Q: How does a nanobody grip a site where greasy strand residues lie among charged side chains, with loops and a helix nearby? The target is the IRS-type PTB domain of human Dok-7.

Target sequence: RYALGEVHRFHVTVAPGTKLESGPATLHLCNDVLVLARDIPPAVTGQWKLSDLRRYGAVPSGFIFEGGTRCGYWAGVFFLSSAEGEQISFLFDCIVRGISPTKGPF

Starting nanobody: QWQLVESGGGLVQAGGSLRLSCTASGFTSSIWMTGWYRQTAGNEREWVAFIISSGTTLYADSVKGRFTISRDNAKNTVYLQMNSLKPEDTAVYYCATFDSGPRLTASWGQGTPVTVSS

Modelled complex:
């Protein structure tokens, strides 16, 4: 891990019905890596590269994304309930475009 | 672009059932996800259920086990079967479709009101 990387965190609730454990979780985004960790007990429950996502976006009540075949076990559709779905989507868009949300173009 | 028409709402007693329909007119092959949302006065729309083009379904905790989302591709129609209805389910129900592109773009229906009386 590099001490220089920005880590963005969002508290979310993972929707049931997928291979992810449902319930309260924290979404971490560091550079182009997305990590989902349940809060209690703390553990990483999923990890993706943004470049491996087939699609993503904010929807009312949260944020949804789909991992493509390069995600291996973590391929599939995942829904995160959150009031911050638009902020998450904005951050994803910035990173895909090579723009820091706080520092400008990478 | 397609138009969405919801139907099937109405008044029902607690414990009863309704089936909502969302029919898309026009070209629909680009739809990746269809969802049902509901809204009470003064509040934002709340997600209820999603169905993905792959057939995967997702449900809000408040409706899981009681509501079932399904799709009839021949009719371009998505259904929400609502069983064991509670007064808390009273809302205007909206259908939304989301395109298959890398950025989701929503299209909405006009809404169909559901009232569940005690």

A: It has to cover nonpolar surface without leaving polar groups buried and unpaired. All structures here are computed rather than measured, as is every verdict on whether a change helps, harms or preserves binding. Numbering is sequential along each chain and follows no antibody scheme.

Q: What comes of lysine in place of Ile52 in the nanobody's CDR2, with methionine in place of Phe98 in CDR3?

A: The calculation strongly disfavors the pair. Ile52 rests on target Val77 and Phe98 on target Val59, and the variant has no reliable pose. A charge beside valine may be costly, as may losing the ring, but the effects cannot be separated.

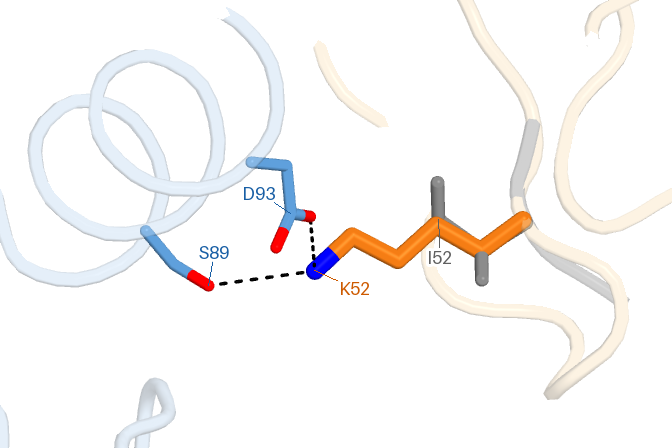
Lysine (orange) in place of Ile52 (gray), with the old binder overlaid on the new pose and target Ser89 and Asp93 in blue. The close-ups each come from a single predicted structure, whose polar contacts are dashed; the text goes by what most predictions agree on, which may be fewer bonds.

Q: And asparagine in place of Ser100, in CDR3?

A: The modelled interaction is about the same, so the start remains the baseline. Serine hydrogen-bonds to target Arg55 through its backbone, whereas asparagine uses its side chain. Binder Gly101 adds a backbone bond to that arginine, without clear benefit.

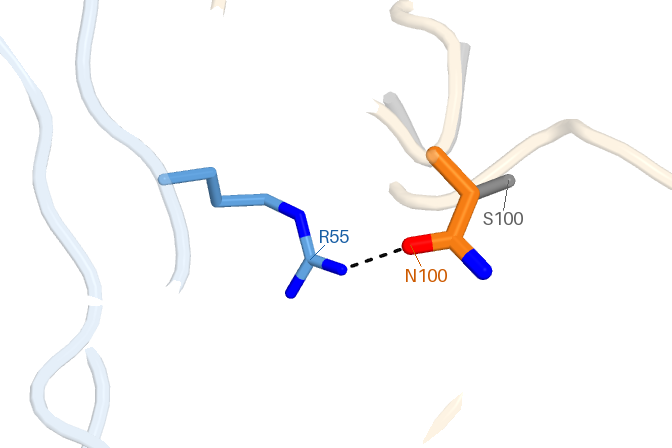
Asparagine in place of Ser100, with target Arg55.

Q: What about proline in place of Leu104, further along that loop?

A: It is slightly favored and enters the baseline. Leucine lies against target Tyr56 and Gly57, while proline meets target Arg55, to which binder Gly101 gains a backbone bond. Binder Arg103 now leans on target Tyr56 and is no longer close to the like charge of target Arg97. Proline's restricted backbone may help arrange the loop this way.

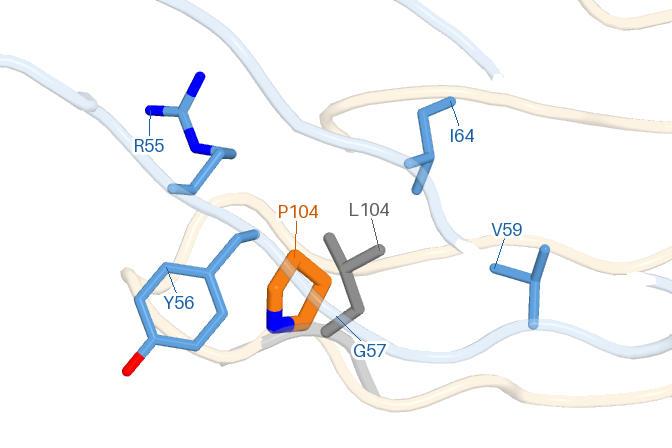
Proline in place of Leu104, with target Arg55, Tyr56 and Gly57.

Q: Suppose a step puts tyrosine in place of Phe50, in CDR2, and leucine in place of Phe98?

A: The modelled interaction gets far weaker. Phe50 covers target Ile64 and Phe79, and Phe98 covers target Val59, but the variant cannot be placed with confidence. A hydroxyl on a nonpolar patch or a poorer fit by leucine could be responsible.

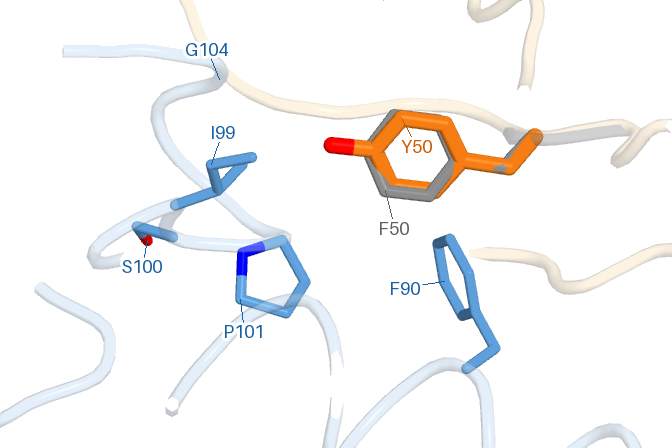
Tyrosine in place of Phe50, with the old binder overlaid on the new pose and target Phe90, Ile99 and Pro101.

Q: How does methionine in place of Pro104 fare?

A: It makes little difference to the calculation, and proline stays. Methionine trades target Arg55 for Gly57 and Ile64, and binder Phe50 and Phe98 gain packing. However, binder Trp32 loses its contacts with target Glu66 and Val77, so gains and losses may cancel.

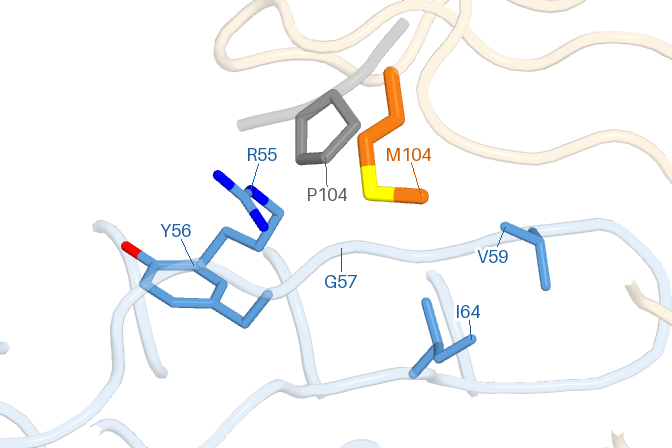
Methionine in place of Pro104, with target Arg55, Gly57 and Ile64.

Q: In CDR1, what does arginine in place of Trp32 do?

A: It is heavily disfavored, leaving no dependable pose. Tryptophan spans target Arg55, Ile64, Glu66 and Val77 and hydrogen-bonds to that glutamate. Arginine could in principle pair with the glutamate too, but it probably cannot replace the broad ring, and it would bring positive charge near target Arg55.

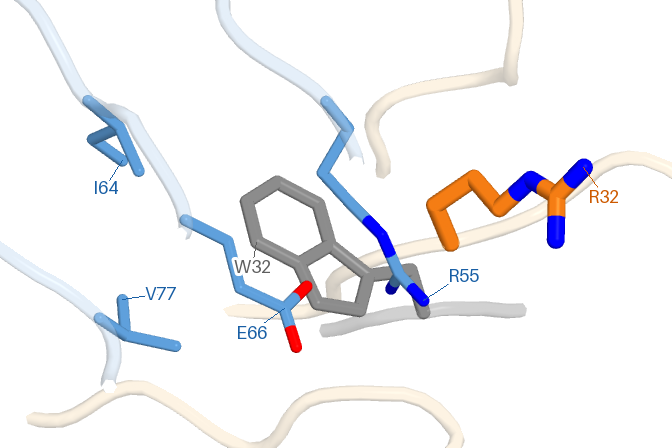
Arginine in place of Trp32, with target Arg55, Ile64, Glu66 and Val77.

Q: And glutamine in place of Trp32, together with tryptophan in place of Pro104?

A: The modelled interaction is much weaker. Both original residues touch target Arg55, and the new contacts are too uncertain to describe. Glutamine can donate a hydrogen bond but offers little nonpolar surface, while tryptophan might crowd CDR3. Either could explain the loss.

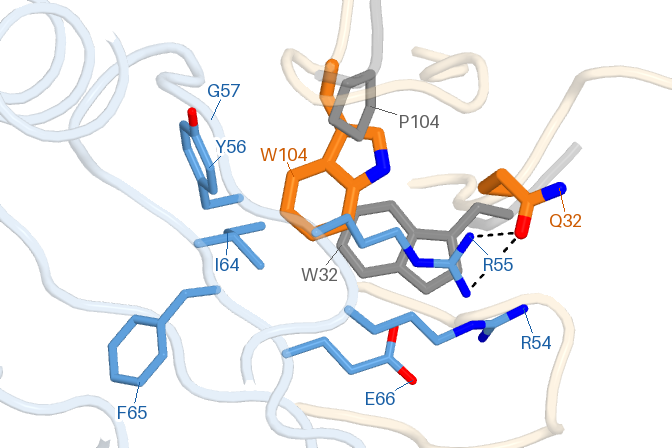
Glutamine in place of Trp32 and tryptophan in place of Pro104, with target Arg55, Tyr56, Ile64 and Glu66.

Q: What happens with serine in place of Leu58, in CDR2, and valine in place of Phe98?

A: This step is disfavored by a wide margin. Leu58 only grazes target Pro16, Thr18 and Phe79, while Phe98 sits on target Val59. Smaller side chains may leave gaps, though no trustworthy pose emerges to show it.

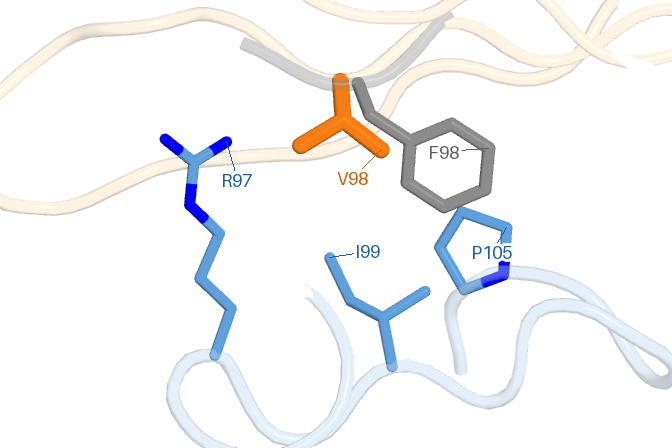
Valine in place of Phe98, with the old binder overlaid on the new pose and target Arg97, Ile99 and Pro105.

Q: What of glutamine in place of Trp32 with tyrosine in place of Met33?

A: Predicted binding falls steeply, and the pose is unresolved. Both original side chains touch target Ile64, so the pair may disrupt a shared nonpolar contact. Every variant lacking Trp32 fares badly, which leaves tyrosine's own effect unknown.

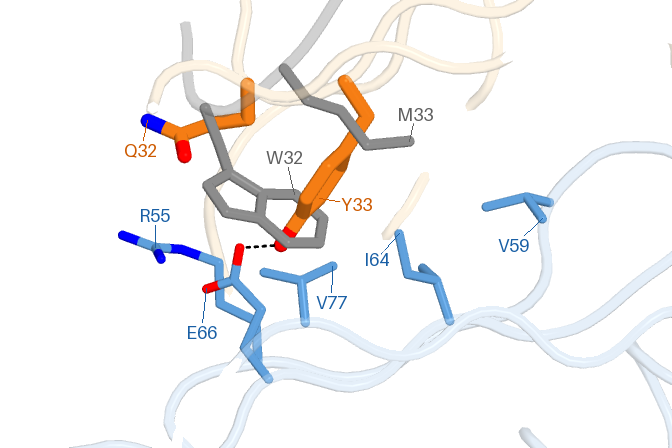
Glutamine in place of Trp32 and tyrosine in place of Met33, with target Arg55, Ile64, Glu66 and Val77.

Q: How about isoleucine in place of Phe50 and serine in place of Leu58?

A: The calculation strongly disfavors them and gives no convincing pose. Phe50 lies on target Ile64 and Phe79, and Leu58 brushes the latter. Shrinking both plausibly uncovers that patch, but neither change is assessed alone.

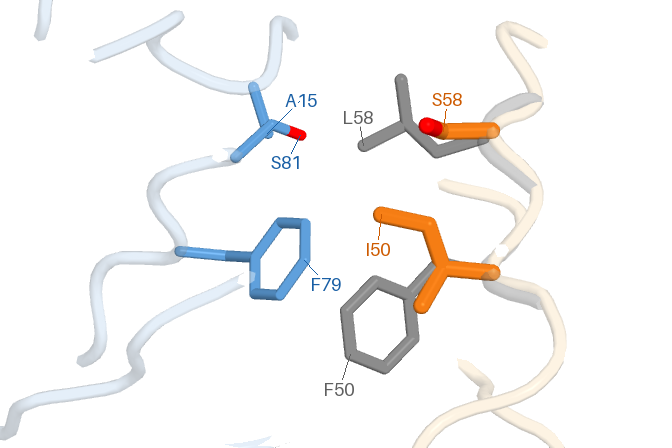
Isoleucine in place of Phe50 and serine in place of Leu58, with the old binder overlaid on the new pose and target Ala15, Phe79 and Ser81.

Q: With Pro104 in the baseline, what does asparagine in place of Ser100 do?

A: The modelled interaction gets slightly stronger, and asparagine is carried forward. Old and new residues both bond to target Arg55 through the backbone, so the contacts do not explain the gain. The same change is neutral alongside binder Leu104, suggesting a small effect that may depend on the surrounding loop.

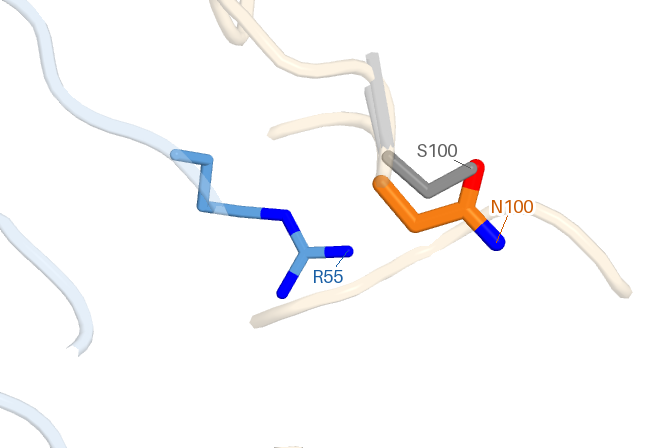
Asparagine in place of Ser100, with target Arg55.

Q: And threonine in place of Ile52, with tyrosine in place of Phe98?

A: The prediction is essentially level, so the baseline holds. Threonine keeps the contact with target Val77, and tyrosine the one with target Val59. Binder Tyr37 and Arg45 lose hydrogen bonds to target Pro60 and Ser61, respectively. The pair may be tolerated because it preserves shape, with one branched side chain and one ring.

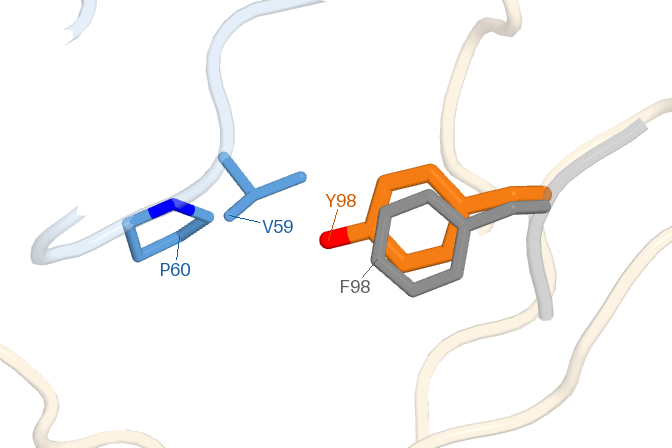
Tyrosine in place of Phe98, with target Val59 and Pro60.

Q: What about isoleucine in place of Thr57, in CDR2, with tyrosine in place of Phe98?

A: This pair is favored by the calculation and joins the baseline. Thr57 only skims target Gly17, and isoleucine makes no lasting contact. Tyrosine stays on target Val59. In the framework, Trp47 gains packing against target Ser61, while Tyr37 loses its bond to the backbone of target Pro60. These contacts offer no clear explanation, and neither change can take sole credit.

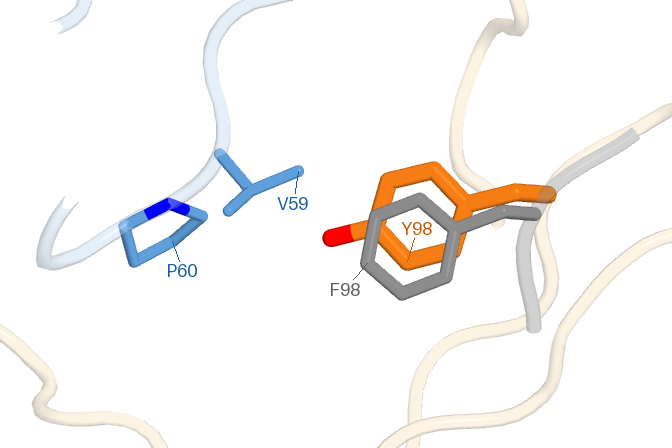
Tyrosine in place of Phe98, with target Val59 and Pro60.

Q: What follows from phenylalanine in place of Tyr98 and leucine in place of Pro104?

A: The modelled interaction gets weaker, so neither is kept. Phenylalanine still meets target Val59, but position 104 shifts from target Arg55 to Tyr56 and Gly57. Binder Tyr37 regains its hydrogen bond, while binder Arg45 loses its bond to target Ser61 and binder Trp47 leaves target Ala15. This fits the earlier slight preference for proline, without isolating it.

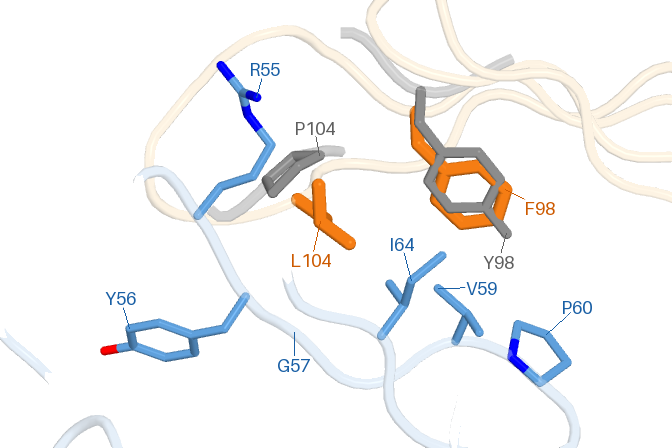
Phenylalanine in place of Tyr98 and leucine in place of Pro104, with target Arg55, Tyr56, Gly57 and Val59.

Q: How does valine in place of Arg103, in CDR3, turn out?

A: It is strongly disfavored. Valine still touches target Tyr56 but cannot form arginine's salt bridge to Asp93 on the target helix. Binder Arg45 and Trp47 also lose backbone bonds to target Ser61. The missing charge pair is the likeliest cause, perhaps because it helps position the whole nanobody.

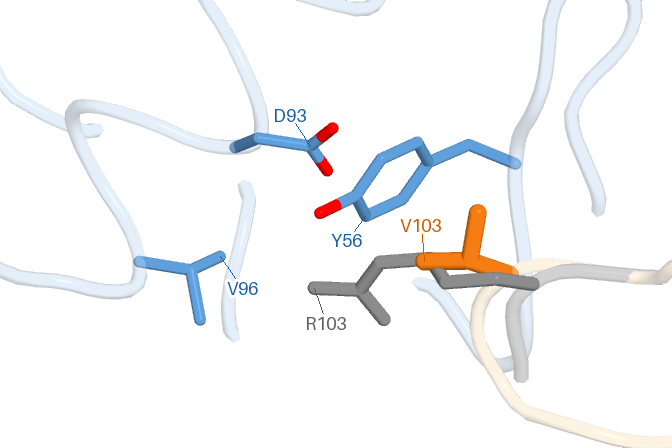
Valine in place of Arg103, with target Tyr56, Asp93 and Val96.

Q: And methionine in place of Leu58, with aspartate in place of Gly101?

A: Predicted binding weakens, and the baseline stands. Methionine settles against target Thr18 and Phe79, which leucine only grazes, and aspartate keeps glycine's backbone bond to target Arg55. But binder Arg103 comes close to target Arg97, and binder Trp47 loses its packing on target Ser61. Charge repulsion or the loss of glycine's flexibility may contribute, though methionine cannot be ruled out.

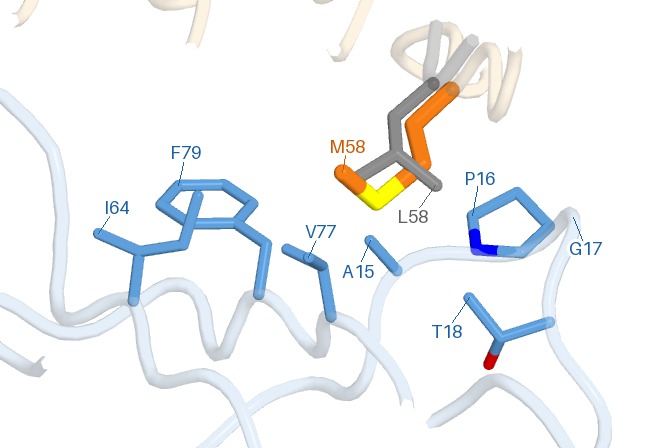
Methionine in place of Leu58, with target Pro16, Gly17, Thr18 and Phe79.

Q: Which design ranks highest overall?

A: The one carrying Ile57, Tyr98, Asn100 and Pro104. Its modelled interaction is far stronger than that of the start, and its interface is confidently predicted.

Its sequence: QWQLVESGGGLVQAGGSLRLSCTASGFTSSIWMTGWYRQTAGNEREWVAFIISSGTILYADSVKGRFTISRDNAKNTVYLQMNSLKPEDTAVYYCATYDNGPRPTASWGQGTPVTVSS

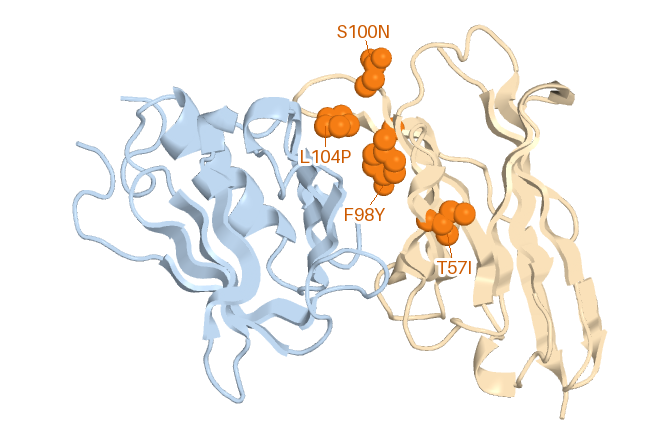
The whole final complex, with the target pale blue, the binder pale orange and side chains that differ from the start as orange spheres.

Q: What, then, does this target want from a binder?

A: The predictions most clearly favor tryptophan at binder position 32, covering target Ile64 and Val77 while bonding to Glu66, and arginine at 103, paired with target Asp93. On evidence from paired changes only, they also favor phenylalanine at 50 over target Ile64 and Phe79, an aromatic ring at 98 over target Val59, and an uncharged, branched side chain at 52 against target Val77.

In the favored model, the CDR3 backbone from 100 to 102 hydrogen-bonds to target Arg55 and Tyr56, while framework Tyr37, Arg45, Trp47 and Trp108 hold the target loop at Pro60 and Ser61. Asparagine at 100 and proline at 104 bring small computed gains, with methionine about equal at 104. Isoleucine at 57 is supported only together with tyrosine at 98.

The predictions argue against swapping the central aromatic rings for smaller or charged side chains and against removing the salt bridge. More tentatively, they favor keeping binder Arg103 away from target Arg97.